# Editing a minibinder against a bacterial DUF6664 protein

The binder covered a largely helical surface of a bacterial DUF6664 domain-containing protein, formed by a stretch near the target's N-terminus and another at its C-terminal end. A structure prediction model produced every structure and binding outcome described here, and none was measured.

Target sequence: MSDTYFDLPSRLEDSFPEIDSDIVTDLRKTSEEYVDIQQQISDLKKQFPCIMKVMEDKGEIHLTAEEHAAFVQCLRLSRKLDDMERLQLYFRGHTDAVAYLKKIKAI

Starting binder sequence: MSEERREELREIAEEAYDELVEFLRENGLPLPTETVREAIEIVREDGPDALVLHAMEQYKDRASPRARYVIFTLFSIIAIAAALIFS

Here is the predicted structure of the unmutated complex.
Amino acid sequence: MSDTYFDLPSRLEDSFPEIDSDIVTDLRKTSEEYVDIQQQISDLKKQFPCIMKVMEDKGEIHLTAEEHAAFVQCLRLSRKLDDMERLQLYFRGHTDAVAYLKKIKAI
Amino acid sequence: MSEERREELREIAEEAYDELVEFLRENGLPLPTETVREAIEIVREDGPDALVLHAMEQYKDRASPRARYVIFTLFSIIAIAAALIFS
Repeated sequence: MSDTYFDLPSRLEDSFPEIDSDIVTDLRKTSEEYVDIQQQISDLKKQFPCIMKVMEDKGEIHLTAEEHAAFVQCLRLSRKLDDMERLQLYFRGHTDAVAYLKKIKAI
Repeated sequence: MSEERREELREIAEEAYDELVEFLRENGLPLPTETVREAIEIVREDGPDALVLHAMEQYKDRASPRARYVIFTLFSIIAIAAALIFS
């Protein structure tokens, strides 16, 4: 009894890693744009190793103008992925709310 | 709809709101409205989509993806329950 309704936020939090993985998997299967953006980010990171070195935050790094532009593009693309994932998270929250209400027979 | 059914839906919305408030406090996030009645009134006046959009805009850049999932799910429960009260 105590682990069912009173723990709803905790149960949602505990399931989130699986939900997060599902969202990424579903986007990769259904969205050519998502896959293309992921590929562009991967290609930028391979072509410009400085991107990963900046993210490691292990000291000051000089970037050339070209490297700076690549880093900015990587950030812009990452934000597009975040926006797509956020929309899916919104939809998943809605469907899980419906599932919960059906489980407790409110609908 | 019977008054018993309406009361059950209100209790569901109130319980979800209480859990949402506790979760928001634990995560250092602001309250969405002053009371659950204000949230229900948004649904009555502007529809359930308006409440969920309110939550999305308020927390989109302030909460982790994990926290957003919990918040969106609880808001959706409140919105659906409130919509059924007014259906």

The binder, 87 residues long, laid helix 4 across this surface, with helices 1 and 3 at the flanks. In each round, a script edited the current lead, meaning the best design so far. All edited positions belong to the binder.

## Round 1: Glu19→Gln, Leu53→Gln and Ser76→His

Glu19 (helix 1) rested on target Pro9, Leu53 (helix 3) had no lasting contact, and Ser76 (helix 4) grazed target Gly93, His94 and Ala97. In the edited variant, the predicted bond with the target was stronger than at the start, making it the current lead.

His76 packed against target Tyr90, Gly93 and His94 and hydrogen-bonded to the backbones of Tyr90 and His94. Gln19 added a hydrogen bond to the target's Leu8 backbone, while Gln53 only brushed target Tyr90. Histidine plausibly filled space that serine left empty, although no edit was isolated.

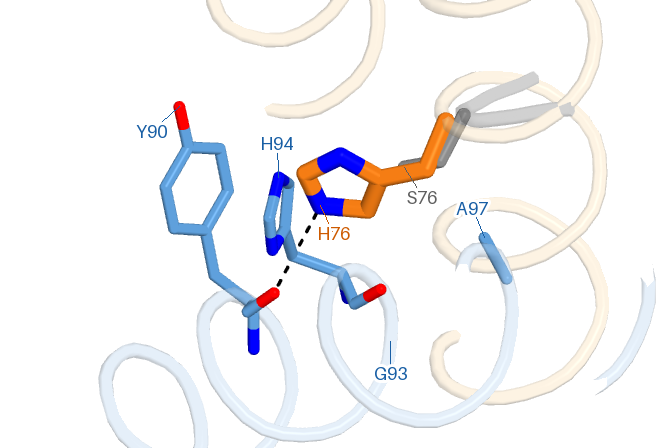
Ser76→His beside target Tyr90, Gly93, His94 and Ala97, with the old side chain in gray, the new one in orange and target residues in blue. These views use one predicted model apiece and draw its polar contacts as dashes; the description keeps to bonds found in a majority of the models.

## Round 2: Met56→Tyr and Leu74→Tyr

Met56 (helix 3) lay against target Tyr90, and Leu74 (helix 4) against target Leu8. With both tyrosines in place, the modelled binder appeared to underperform the current lead badly.

Tyr56 kept its partner and Tyr74 also reached target Pro9, but binder Gln19 lost its contacts and binder Arg68 lost its salt bridge to target Asp82. The bulky rings may have displaced the binder.

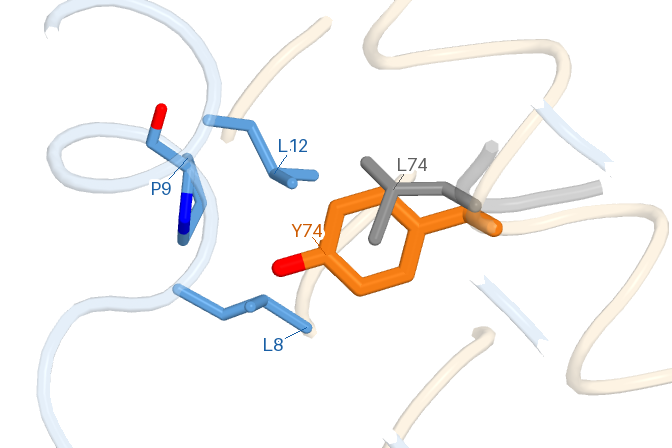
Leu74→Tyr beside target Leu8, Pro9 and Leu12.

## Round 3: Lys60→Gln, Arg66→Trp and Tyr69→Leu

Lys60 (helix 3) touched target Arg86. In helix 4, Arg66 lay across target Glu13 and Phe16, while Tyr69 packed among target Leu12, Phe16, Ile19 and Leu89 and hydrogen-bonded to target Asp96. Per the model, these edits probably lowered affinity sharply.

The binder could not be placed reliably, so no new contacts could be read. Leucine lacks tyrosine's ring and hydroxyl, which made position 69 one suspect.

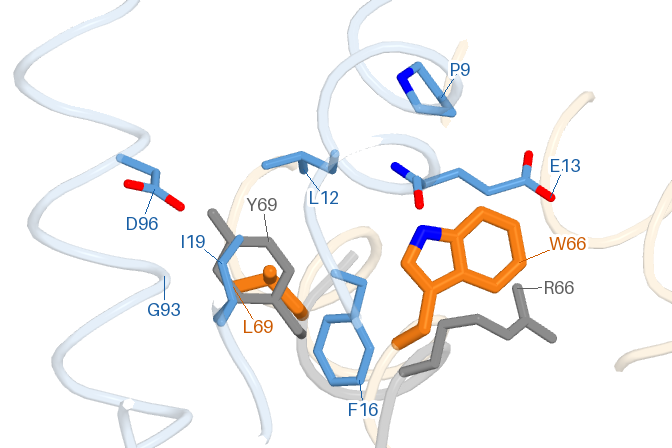
Tyr69→Leu and Arg66→Trp near target Leu12, Glu13, Phe16, Ile19 and Asp96.

## Round 4: Arg66→Asn, Arg68→Ser and Phe72→Arg

In helix 4, Arg66 covered target Glu13 and Phe16, Arg68 paired with target Asp82 beside target Arg86, and Phe72 touched target Arg86, Leu89 and Tyr90. Introducing the edits gave much looser predicted binding.

Asn66 kept both partners, but Ser68 merely skimmed target Leu89 and Arg72 retained only target Tyr90. Stripping the packing from two neighbouring positions may have left this patch poorly covered.

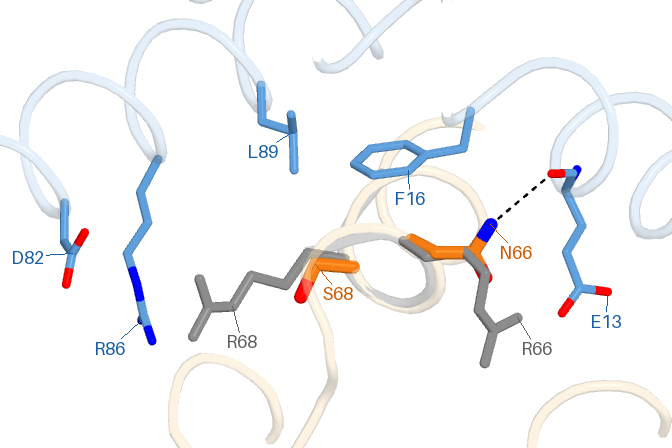
Arg66→Asn and Arg68→Ser near target Glu13, Phe16, Asp82, Arg86 and Leu89.

## Round 5: Arg66→Lys and Tyr69→Gln

Arg66 contacted target Glu13 and Phe16, and Tyr69 joined hydrophobic packing to a hydrogen bond with target Asp96. In this variant, the computed bond with the target was far weaker than in the current lead.

Lys66 preserved arginine's contacts. Gln69 still bonded to target Asp96 but no longer packed against it or target Leu12, suggesting that the hydrogen bond could not substitute for the ring.

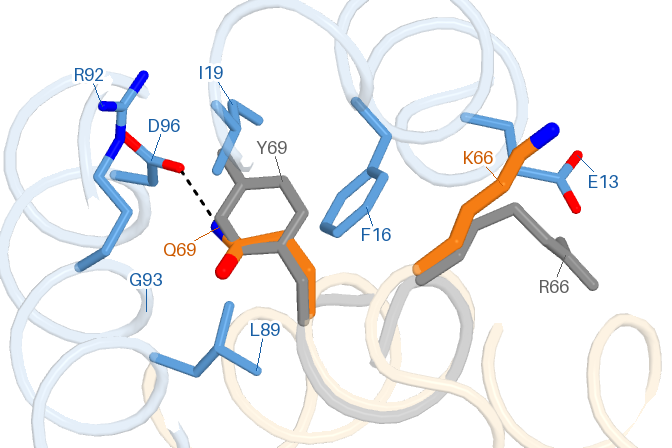
Tyr69→Gln and Arg66→Lys among target Glu13, Phe16, Ile19, Leu89 and Asp96.

## Round 6: Pro65→Ile and Tyr69→Trp

Pro65 (helix 4) sat on target Phe16, a partner it shared with Tyr69. With isoleucine and tryptophan in place, the binder was predicted to fall far short of the current lead.

Ile65 stayed on target Phe16. Trp69 kept the hydrophobic partners but lost target Asp96, and binder Phe72 left target Arg86 and Tyr90. Together with round 5, this hinted that the site needed both tyrosine's shape and its hydroxyl.

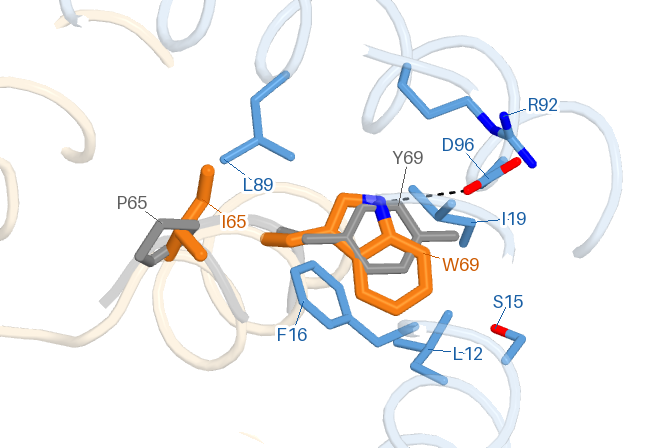
Tyr69→Trp and Pro65→Ile among target Leu12, Phe16, Ile19, Leu89 and Asp96.

## Round 7: Asp49→Met and Ile80→Tyr

Asp49 (helix 3) grazed target Tyr90, and Ile80 (helix 4) packed against target Leu101. According to the model, the pair probably cost a great deal of affinity.

Met49 settled on target Tyr90, and Tyr80 added target Val98 and a hydrogen bond to target His94. However, binder Arg68 lost its salt bridge, and binder Phe72 left target Arg86 and Leu89. The larger side chains may have tilted helix 4.

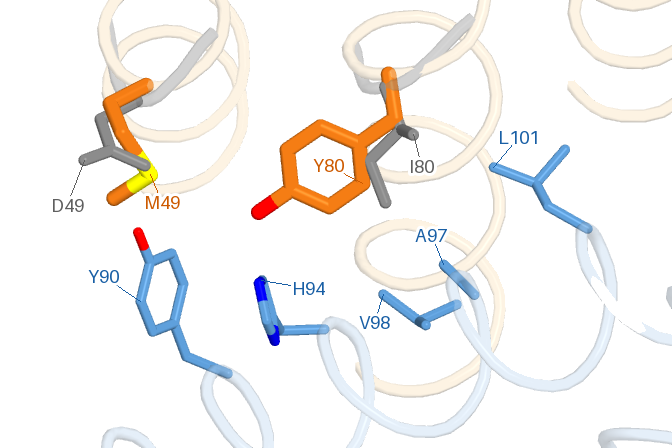
Ile80→Tyr and Asp49→Met near target Tyr90, His94, Val98 and Leu101.

## Round 8: Leu74→Arg and Ile80→Val

Leu74 and Ile80 made hydrophobic contacts with target Leu8 and Leu101, respectively. When the edits were introduced, predicted binding became much looser.

The model found no dependable arrangement for the complex. A long, charged side chain probably suited target Leu8 poorly, though the shorter valine could also have contributed.

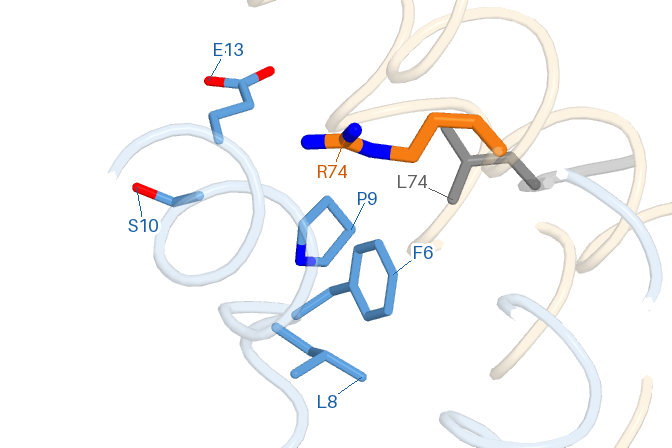
Leu74→Arg near target Phe6, Leu8, Pro9, Ser10 and Glu13.

## Round 9: Gln53→Met, Lys60→Asp and Phe72→Gln

Gln53 brushed target Tyr90, Lys60 touched target Arg86, and Phe72 covered target Arg86, Leu89 and Tyr90. The variant's predicted bond with the target was about as strong as that of the current lead, which was retained.

Met53 made no stable contact, and Asp60 and Gln72 only skimmed the target. Binder Asp49 gained a hydrogen bond to target Tyr90, and binder Asp61 a salt bridge to target Arg86, perhaps offsetting the lost packing.

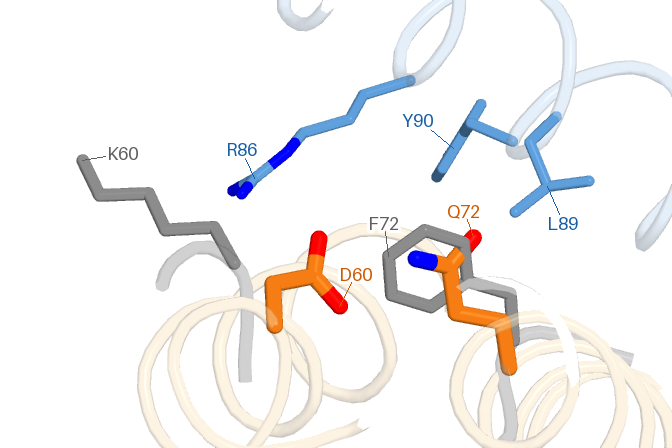
Phe72→Gln and Lys60→Asp beside target Arg86, Leu89 and Tyr90.

## Round 10: Glu26→Arg and Arg68→Leu

Glu26 (helix 1) had no lasting contact. Arg68 paired with target Asp82 but also pressed against the like-charged target Arg86. With both edits in place, the modelled binder appeared to outbind the current lead, and it took over that role.

Arg26 formed a salt bridge with target Glu13. Leu68 gave up target Asp82 but still packed on target Arg86, whose long stem can accept a nonpolar partner. Binder Lys60 also gained a backbone hydrogen bond with that arginine. Relief of charge repulsion and the new salt bridge were both plausible causes.

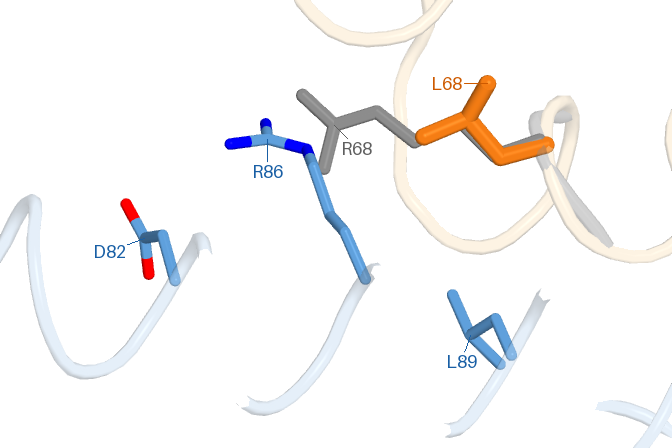
Arg68→Leu beside target Asp82, Arg86 and Leu89.

## Round 11: Phe23→Tyr, Arg26→Glu and Phe72→Tyr

Phe23 (helix 1) lay on target Pro9 and Glu13, Arg26 paired with target Glu13, and Phe72 rested on target Leu89 and Tyr90. Per the model, the edits probably left affinity about the same, and they were not kept.

Both tyrosines preserved the packing. Glu26 lost the salt bridge, while Tyr23 hydrogen-bonded to target Glu13, possibly compensating.

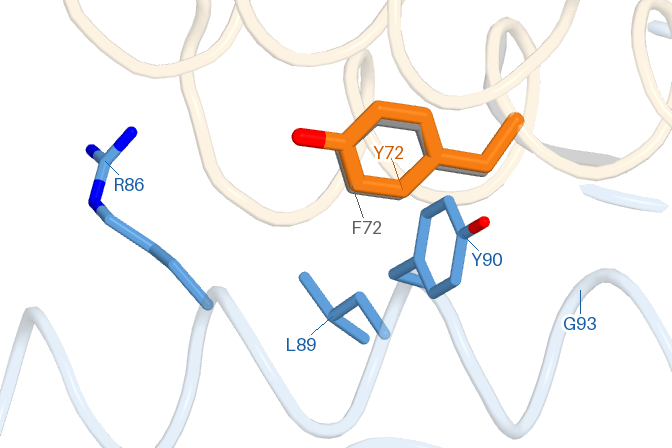
Phe72→Tyr beside target Arg86, Leu89, Tyr90 and Gly93.

## Round 12: Phe23→Tyr and Leu84→Ala

Phe23 contacted target Pro9 and Glu13, and Leu84 (helix 4) grazed target Ile107. Introducing the pair left predicted binding steady and the current lead in place.

Ala84 lost a marginal contact. Tyr23 bonded to target Glu13 while binder Arg26 released it, apparently trading one polar interaction for another.

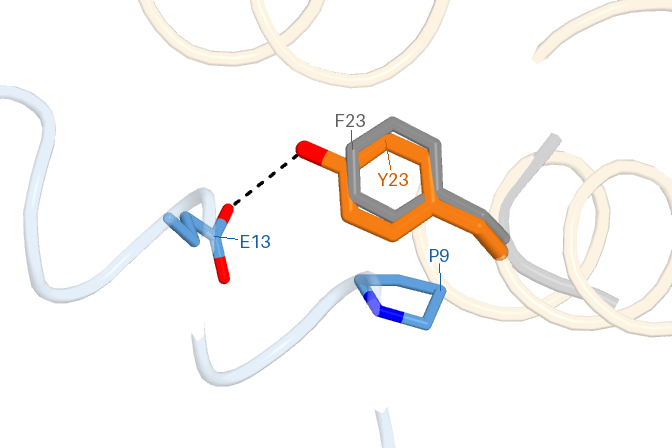
Phe23→Tyr beside target Pro9 and Glu13.

## Round 13: Val52→Trp, Tyr69→Trp and Thr73→Leu

Val52 (helix 3) touched target Tyr90. Tyr69 and Thr73 (helix 4) shared target Leu12 and Asp96, and Thr73 also met target Ala97. In this variant, the bond with the target was predicted to be far weaker than in the current lead.

No trustworthy binding mode emerged. All three side chains had grown, so crowding was a reasonable guess, as was the missing tyrosine hydroxyl.

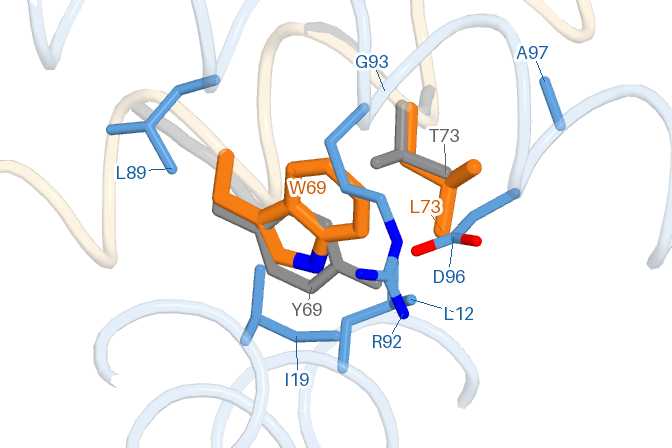
Tyr69→Trp and Thr73→Leu, laid onto the earlier design's pose, near target Leu12, Ile19, Leu89, Asp96 and Ala97.

## Round 14: Met1→Pro and Met56→Arg

Met1, at the binder's N-terminus, had no persistent contact, while Met56 lay against target Tyr90. With these edits in place, the modelled binder appeared to match the current lead without replacing it.

Pro1 stayed clear of the target. Arg56 still packed on target Tyr90, probably because one long, flexible side chain could stand in for another.

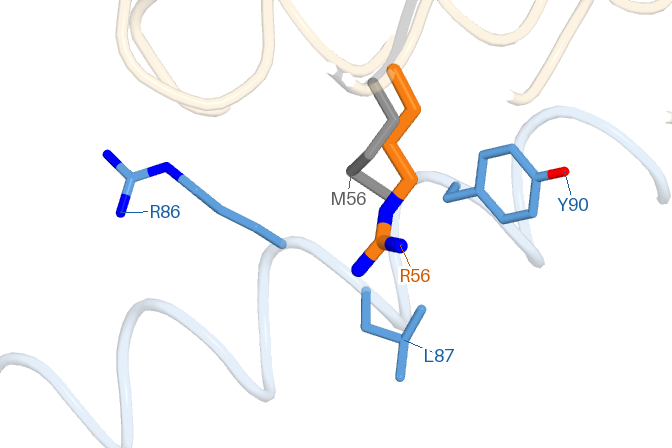
Met56→Arg beside target Arg86, Leu87 and Tyr90.

## Round 15: Ala63→Met, Pro65→Gln and Arg66→Thr

Ala63, in the loop before helix 4, brushed target Arg86. Pro65 and Arg66 touched target Phe16, and Arg66 also packed on target Glu13 and hydrogen-bonded to its backbone. By the model's estimate, the edits probably lowered affinity.

Met63 made a backbone hydrogen bond with target Arg86, and Gln65 added hydrogen bonds to target Asp82 and Glu85. Thr66 kept the packing but lost its hydrogen bond. These contacts did not readily explain the decline.

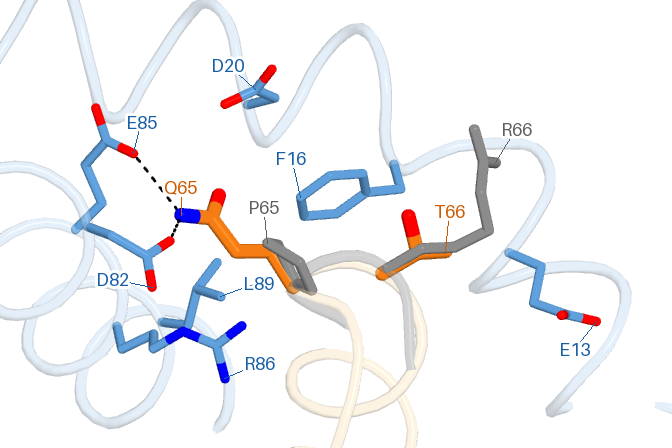
Pro65→Gln and Arg66→Thr near target Glu13, Phe16, Asp82, Glu85, Arg86 and Leu89.

## Round 16: Leu68→Phe, Phe72→Met and Leu74→Val

Leu68 touched target Arg86, Phe72 touched target Leu89 and Tyr90, and Leu74 touched target Leu8. When the edits were introduced, computed binding held steady, and the current lead stayed.

Phe68 picked up target Leu89 as Met72 relinquished it, so coverage seemed simply redistributed. Val74 only skimmed target Leu8 and Leu12, suggesting that this position tolerated shrinking better than growing.

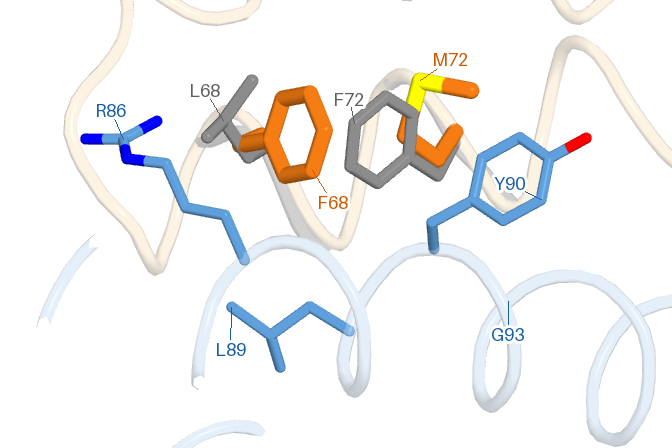
Leu68→Phe and Phe72→Met beside target Arg86, Leu89, Tyr90 and Gly93.

## Round 17: Arg5→Lys and Phe23→Tyr

Arg5 (helix 1) hydrogen-bonded to the target's Ala106 backbone, and Phe23 covered target Pro9 and Glu13. The variant's predicted bond with the target was as strong as the current lead's, and the edits were dropped.

Lys5 reached the backbones of target Lys105 and Ala106. Tyr23 again took target Glu13 from binder Arg26, suggesting that the two competed for it.

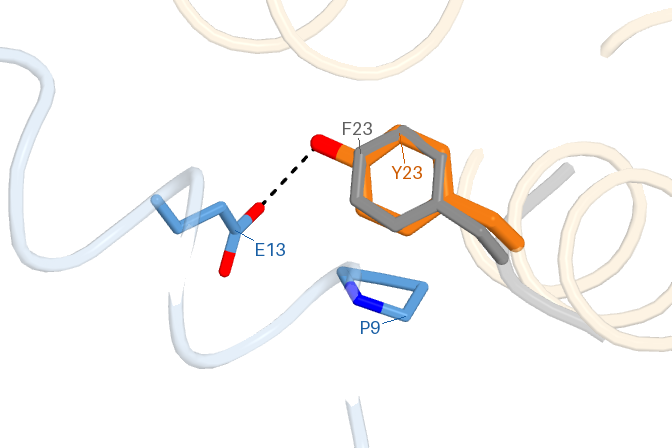
Phe23→Tyr next to target Pro9 and Glu13.

## Round 18: Leu9→Lys and Arg26→Pro

Leu9 (helix 1) grazed target Ala106, and Arg26 paired with target Glu13. With lysine and proline in place, the binder was predicted to roughly equal the current lead, which was kept.

Lys9 took over the hydrogen bond to the target's Ala106 backbone from binder Arg5, and Pro26 made no lasting contact. The salt bridge thus looked dispensable, pointing indirectly to Leu68 as the more useful edit of round 10.

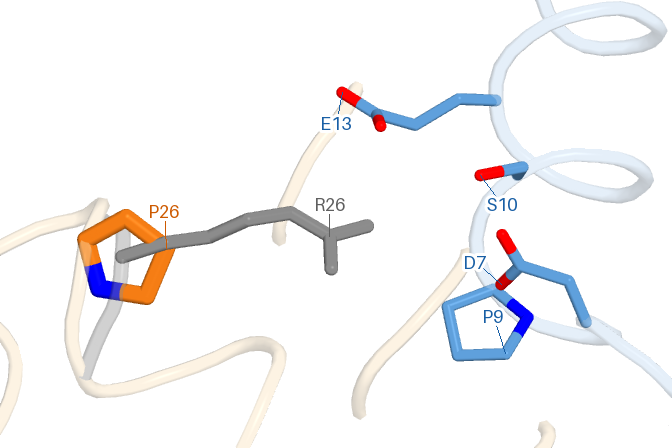
Arg26→Pro near target Asp7, Pro9, Ser10 and Glu13.

## Round 19: Arg5→Trp and Phe72→Tyr

Arg5 bonded to the target's Ala106 backbone, and Phe72 packed on target Leu89 and Tyr90. Per the model, these edits probably did not alter affinity, and they were not adopted.

Trp5 kept the hydrogen bond and Tyr72 kept both partners. Each replacement could apparently do the job of the original.

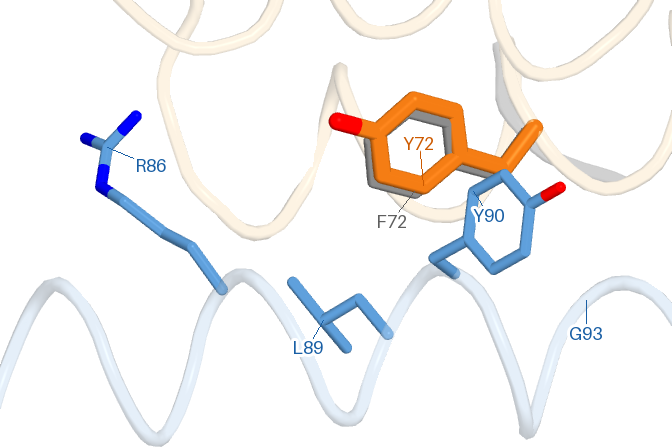
Phe72→Tyr next to target Arg86, Leu89, Tyr90 and Gly93.

## The final design

The best design came from round 10 and carried Glu19→Gln, Glu26→Arg, Leu53→Gln, Arg68→Leu and Ser76→His. It was predicted to bind far better than the starting design, with a confidently modelled interface.

Final binder sequence: MSEERREELREIAEEAYDQLVEFLRRNGLPLPTETVREAIEIVREDGPDALVQHAMEQYKDRASPRALYVIFTLFHIIAIAAALIFS

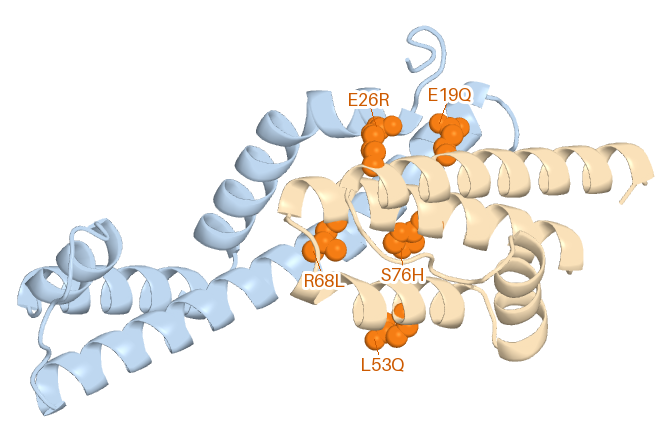
The whole final complex, with the target in pale blue, the binder in pale orange and side chains that differ from the start as orange spheres.

## What this target wants from a binder

The predictions favored an interface carried by binder helix 4, although edits always came in groups and individual contributions remain inferences. At its centre, they favored Tyr69, with its ring among target Leu12, Phe16, Ile19 and Leu89 and its hydroxyl at target Asp96. Every variant replacing it fared far worse. Variants replacing Pro65, Arg66 or Ile80 also declined, which argued for keeping the first two on target Phe16 and the isoleucine on target Leu101. Binder Val70, Thr73 and Ile77 completed the packing from target Pro9 to Tyr100.

The favored designs also placed histidine at binder position 76, against target Tyr90, Gly93 and His94, and glutamine at 19, by the target's Leu8 backbone. They had leucine or phenylalanine at 68, against target Arg86, and a modest aliphatic residue at 74, by target Leu8. Binder positions 5, 23, 26 and 72 allowed more variety.

The predictions argued against a positive charge at binder position 68, a bulky or charged side chain at 74, and removing packing at 68 and 72 together. They also gave no reason to pursue extra hydrogen bonds at the expense of the existing fit along helix 4.